# Editing a nanobody against phosphopantetheine adenylyltransferase

The target was phosphopantetheine adenylyltransferase from *Natranaerobius thermophilus*.

Target sequence: MKTVIYPGSFDPPTNGHLDIIQRAARVFDKVIVAVLNNPEKNPMFTVAERRKMLEMITKEYANVEIDDFNGLLVDYVREKQVSIVIKGLRAISDFENEMQMALTNRKLAPDIETIFMMTNHKCSFLSSSVVKEVVAFDGCIEGLVPEQIQDYIIEKRNSQRK

Starting nanobody, numbered sequentially along the chain: QVQLVESGGGLVQAGGSLRLSCAASGITFSSYNMGWYRQAPGKERELVAGISSSGSTIYYADSVKGRFTISRDNAKNTVYLQMNSLKPEDTAVYYCAALRFGPDWSFYWGQGTQVTVSS

The two are predicted to dock like this:
Amino acid sequence: MKTVIYPGSFDPPTNGHLDIIQRAARVFDKVIVAVLNNPEKNPMFTVAERRKMLEMITKEYANVEIDDFNGLLVDYVREKQVSIVIKGLRAISDFENEMQMALTNRKLAPDIETIFMMTNHKCSFLSSSVVKEVVAFDGCIEGLVPEQIQDYIIEKRNSQRK
Amino acid sequence: QVQLVESGGGLVQAGGSLRLSCAASGITFSSYNMGWYRQAPGKERELVAGISSSGSTIYYADSVKGRFTISRDNAKNTVYLQMNSLKPEDTAVYYCAALRFGPDWSFYWGQGTQVTVSS
């Protein structure tokens, strides 16, 4: 039984996130998509809202579970008794720094393995921050986020306007 | 703005000691793993010592084990590298790094401090 954790803020989920989830679901027996409650950020969506969106876009994958956590990722991963974490890489990622981080983290937590997954070329510049910027200026988010959550994101933006 | 500021480098004779400090600001220090890296001229940057966010896990490169000691003071947002029994091959620019094992995988470098060990 191979279980993996894919952690992220997912604020909101993007087609880049879904691509990685889909590919992980084909390789691993179970995928835990874990939403971080990061107190150092000011998210657009609550943890509950982010979980809801992830559930909507992953319904068809029987082996995908949505979870959330507070605190340090290493503690969460150990609590779940999982030894593998996915880190998504975009084409514009600073790969040298990502490699140094992975090597250092392996020395400090040798029980946890990091697997890098490159996003597809269509998502090379795609991030949740890009989605939020586009929607803030009334731009089209088709192709940036899964269809199932597009209206949800637009309605959230509209409810936050004065 | 994240800042990592190293201090304590300098010129020292072989067999001597130096203590490096790295003061961090702009991060929640207690949630970060800290590392000391070094880069000698013409060589790749290498991890010398690392310490987990809680301080419970410590790593040393084989070349410095028994001579160097990493420590952290979370109340002062500072990580230290005590370097004893210094050798000319320890000559390098030493860099502090802050690494958070999390969804965004935050990684920050300091500007470096020169350590020169004369024979």

All structures and binding effects described here were computed, not measured.

## Trial 1: S53D and D104F

S53D with D104F was flagged for a large predicted affinity loss against the starting design, which remained the template. In the binder, S53 of CDR2 had grazed target L72, and D104 of CDR3 had formed a salt bridge with target K41. Phenylalanine cannot keep that charge pair, a plausible cost, but the variant had no reliable pose to inspect.

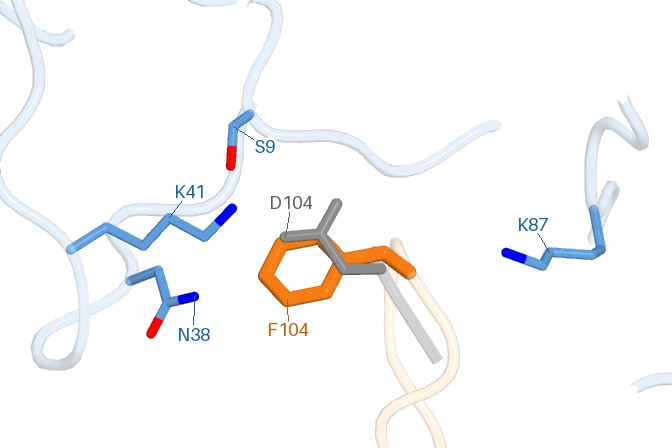
D104F near target S9, N38, K41 and K87, with the old side chain gray, the new one orange and target residues blue. The close-ups each come from a single predicted structure, whose polar contacts are dashed; the text counts only contacts that most of the models share.

## Trial 2: Y59F and P103Y

For the Y59F and P103Y variant, predicted affinity fell relative to the template. CDR2 position 59 still lay against target K107 without its hydroxyl. In CDR3, proline had rested on target P7, G8 and L36, whereas tyrosine met N38, P39 and G71, suggesting that the larger ring did not fit the original site.

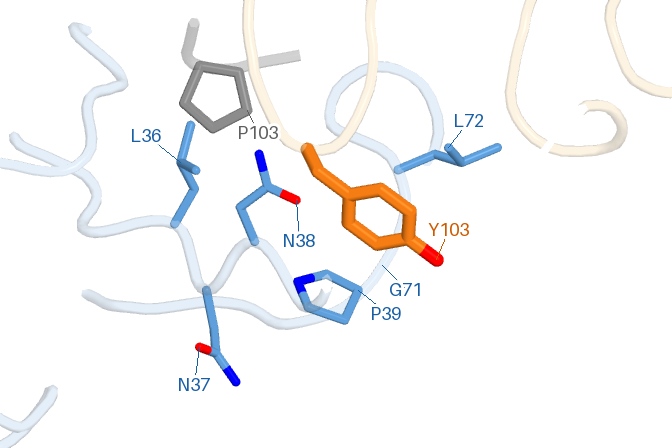
P103Y near target L36, N38, P39 and G71, with the old binder laid onto the new pose.

## Trial 3: S53V and T57F

Grafting S53V and T57F onto the template greatly loosened its modelled grip. These CDR2 positions had brushed target L72 and packed against target L108, respectively. Greater hydrophobicity might seem to suit leucine neighbors, but the variant could not be placed confidently, leaving the loss unexplained.

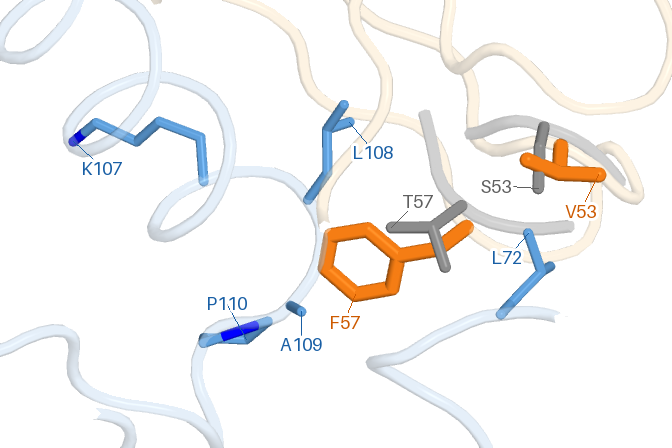
T57F and S53V near target L72, K107 and L108.

## Trial 4: N33D and Y59R

For N33D with Y59R, computed binding showed a large loss relative to the template. N33 in CDR1 had hydrogen-bonded to target N105 and touched L108, while binder Y59 had leaned on target K107. No dependable pose emerged, but arginine beside lysine could be repulsive, and aspartate lacks asparagine's hydrogen-bond donor.

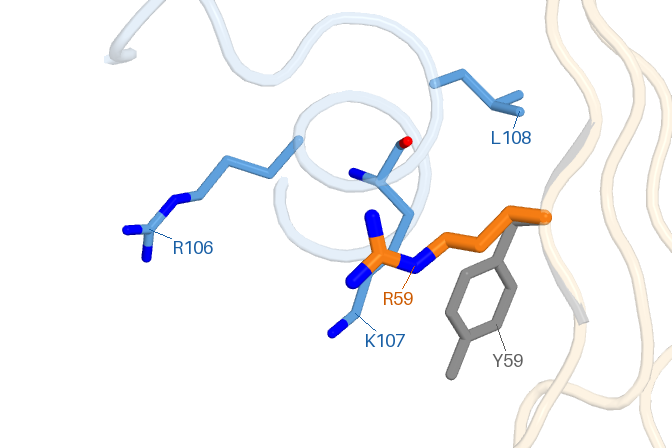
Y59R near target R106, K107 and L108, with the variant laid onto the earlier design's pose.

## Trial 5: T57N and F107L

Per the model, T57N with F107L probably left recognition about the same, and the template was retained. Binder N57 only skimmed target L108, where threonine had packed. In CDR3, L107 kept phenylalanine's contacts with target N97 and M101, suggesting that an aromatic ring was dispensable there.

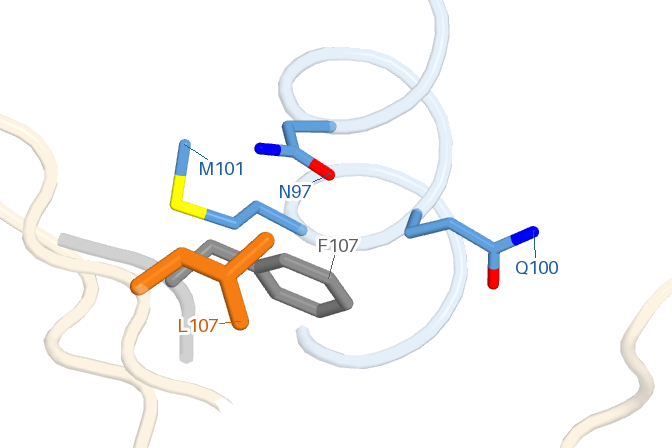
F107L near target N97, Q100 and M101.

## Trial 6: Y59I and P103D

Y59I with P103D was flagged for a predicted affinity loss. The edits removed the rings that had met target K107 and the target's P7, G8 and L36 patch. The new pose was uncertain, though a carboxylate would be expected to suit that largely nonpolar patch poorly.

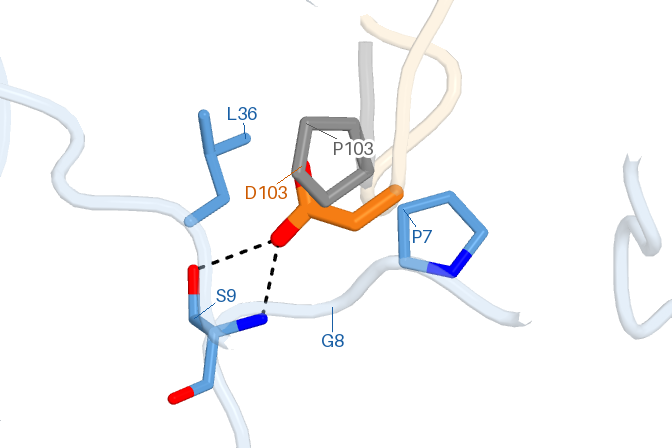
P103D near target P7, G8, S9 and L36.

## Trial 7: Y59N and D104F

For the Y59N and D104F variant, predicted affinity fell far below the template's. The tyrosine against target K107 and the aspartate paired with target K41 were both gone, and no trustworthy pose resulted. This second loss involving D104F pointed toward the aspartate's importance, although neither trial isolated it.

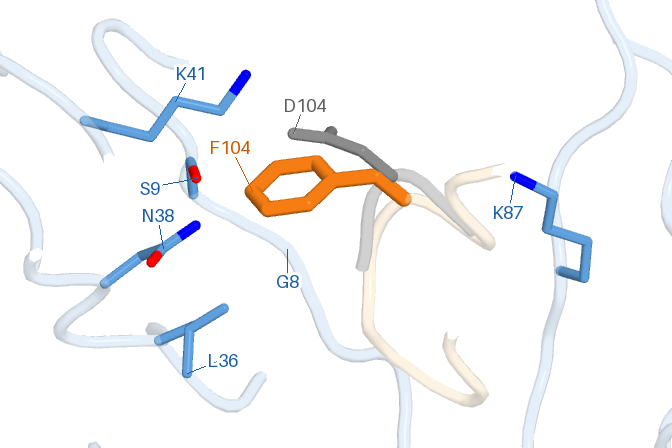
D104F near target G8, S9, K41 and K87.

## Trial 8: L99I and F107Y

Grafting L99I and F107Y onto the template improved its predicted grip, and this variant became the template. Both CDR3 positions kept their partners: target M101 and T104 for I99, and target N97 and M101 for Y107. Framework W109 gained packing against target M101. A closer fit along this target helix was plausible, but neither edit could be credited alone.

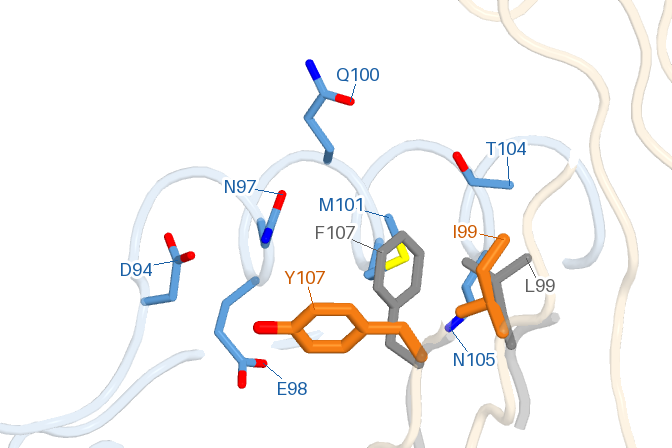
F107Y and L99I near target N97, M101 and T104.

## Trial 9: I99M and G102D

For I99M with G102D, computed binding was roughly at parity with the template, and neither CDR3 edit was kept. Methionine covered target M101 and T104 as isoleucine had, while aspartate, like glycine, scarcely reached target L73. The similar contacts were consistent with the similar outcome.

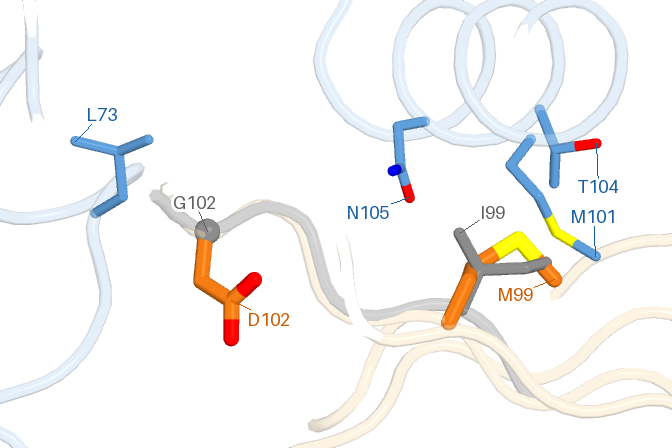
I99M and G102D near target L73, M101 and T104.

## Trial 10: R100V and P103R

Per the model, R100V with P103R probably impaired recognition severely. In CDR3, R100 had made only glancing contact with target N105, whereas P103 had sat against target P7, G8 and L36. A long, charged arginine may have been a poor match there, although no pose was reliable enough to show it.

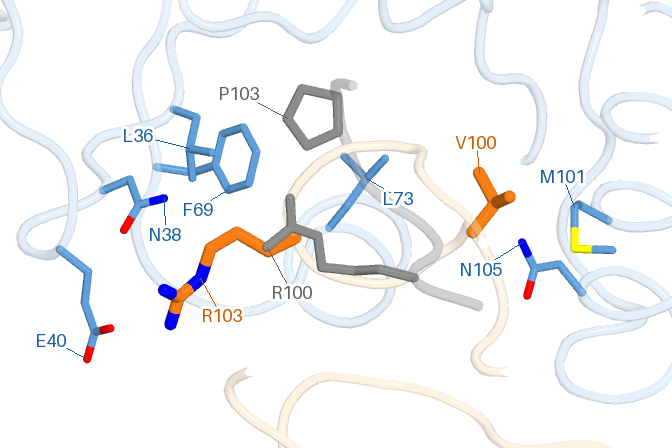
P103R and R100V near target L36, L73 and N105, with the variant laid onto the earlier design's pose.

## Trial 11: R100I and P103R

R100I with P103R was flagged for a large predicted affinity loss. Binder position 100 still grazed target N105. Arginine at 103 retained target L36 but lost P7 and G8, and binder W105 came away from target M101 and A102. A new hydrogen bond from the binder's D104 backbone to target K87 apparently did not compensate.

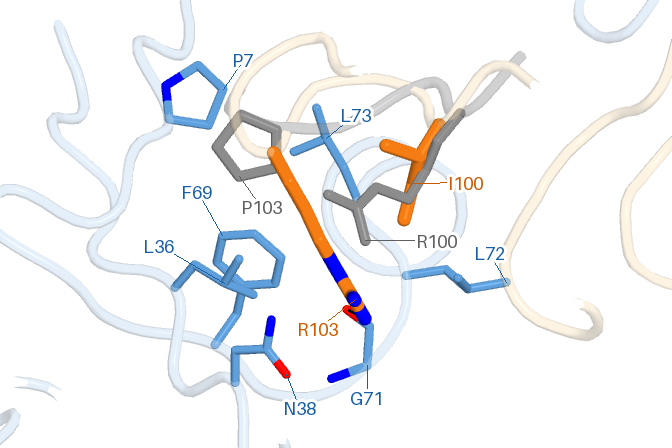
P103R and R100I near target P7, L36 and L73.

## Trial 12: P103G and Y107F

For the P103G and Y107F variant, predicted affinity rose, making it the template, with I99 retained. Glycine only brushed proline's former partners and target L73, while the restored F107 met target Q100 as well as N97 and M101.

Framework Y37 gained packing on target Q100 and a hydrogen bond to its backbone, and binder D104 packed against target K41, although binder W105 and W109 lost some packing. Glycine may have let CDR3 settle more favorably, but its effect was not isolated.

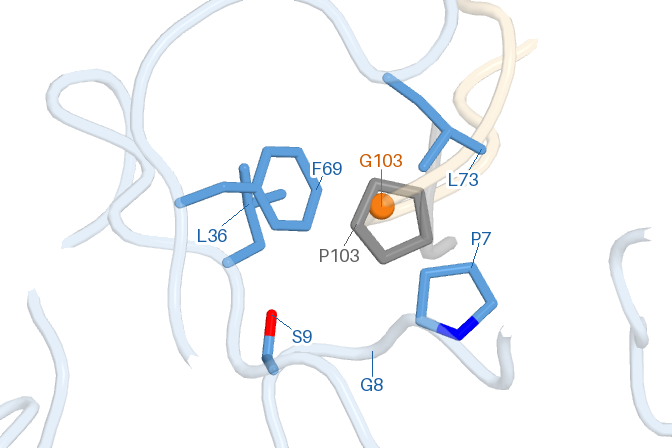
P103G near target P7, G8, L36 and L73.

## Trial 13: I99L and G103Y

Grafting I99L and G103Y onto the template sharply loosened its modelled grip. Leucine kept isoleucine's contacts with target M101 and T104. Despite its bulk, tyrosine merely skimmed target G8, S9 and L73. Binder F101, D104 and W109 lost packing against target V74, K41 and Q100, respectively, though binder W105 regained target T114. A large residue at 103 may have displaced the loop.

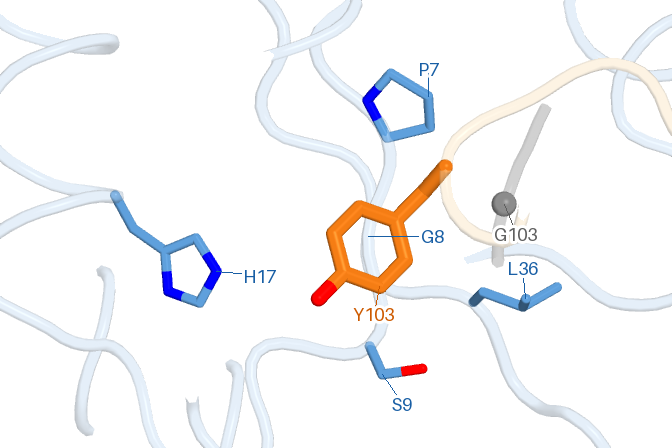
G103Y near target P7, G8, S9 and L36.

## Trial 14: S31R and I51K

For S31R with I51K, computed binding showed a large loss relative to the template. In CDR1, serine had hardly reached target E40 and L72, whereas arginine packed against target P39 and hydrogen-bonded to the G71 backbone. CDR2 position 51 stayed marginal to target L108, and binder Y37 lost its packing on target Q100. These contacts did not explain so large a loss; lysine might have disturbed a position usually buried in the nanobody fold.

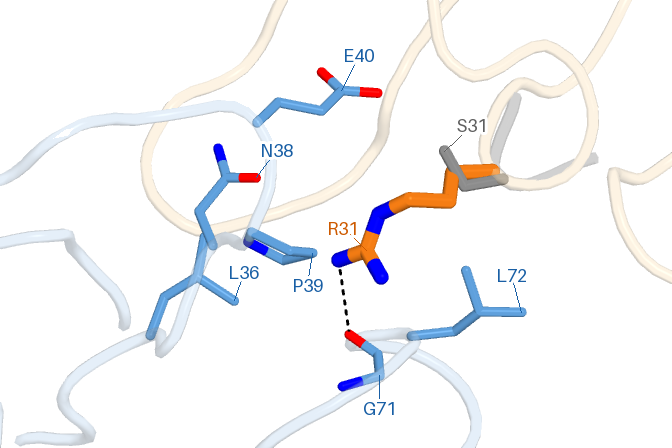
S31R near target P39, E40, G71 and L72.

## Trial 15: S31M and F107G

Per the model, S31M with F107G probably enhanced recognition, and both edits were kept. Methionine lay against target P39, G71 and L72, plausibly covering a nonpolar surface that serine was too short to fill. Glycine at 107 gave up the ring's packing and only grazed target M101.

Binder D104 traded packing on target K41 for packing and hydrogen bonds with target S9, while binder W105 and W109 lost packing on target M101 and Q100, respectively. The contributions of the two edits could not be separated.

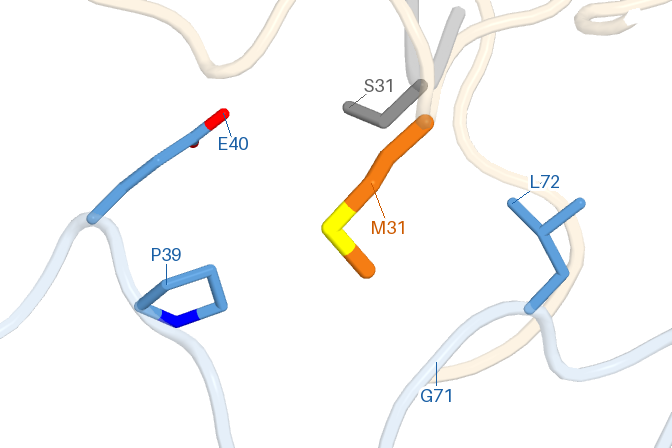
S31M near target P39, E40, G71 and L72.

## The resulting design

The best design came from trial 15 and carried S31M, L99I, P103G and F107G. Its predicted binding was far better than the starting design's, with moderate confidence in the modelled interface.

Final sequence: QVQLVESGGGLVQAGGSLRLSCAASGITFSMYNMGWYRQAPGKERELVAGISSSGSTIYYADSVKGRFTISRDNAKNTVYLQMNSLKPEDTAVYYCAAIRFGGDWSGYWGQGTQVTVSS

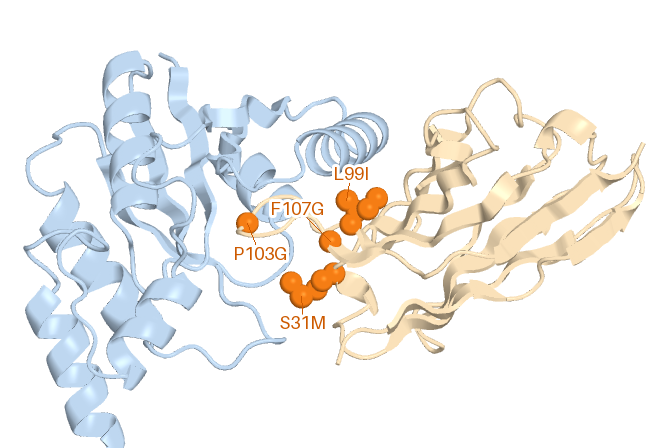
The whole final complex, with the target pale blue, the binder pale orange and side chains that differ from the start as orange spheres.

## What this target wants from a binder

The predictions favored hydrophobic side chains at three binder sites: M31 against target P39, G71 and L72; I99 against target M101 and T104; and the unedited F101 against target V74, N105 and I112. They also favored designs with glycine at binder position 103, while position 107 tolerated very different sizes.

Polar contacts surrounded this packing. Binder T28 and Y32 hydrogen-bonded to target E40, and binder N33, Y37, D104, S106 and W109 to target N105, T104, S9, E98 and N97, respectively. In CDR2, S53, T57 and Y59 rested on target L72, L108 and K107.

The predictions disfavored variants with bulky or charged residues at 103, phenylalanine at 104, or replacements for S53 or Y59, as well as those adding charge at 31, 33 or 51. Because every edit came paired with another, the repeated pattern at binder position 103 offered the firmest guidance: keep that residue small and uncharged.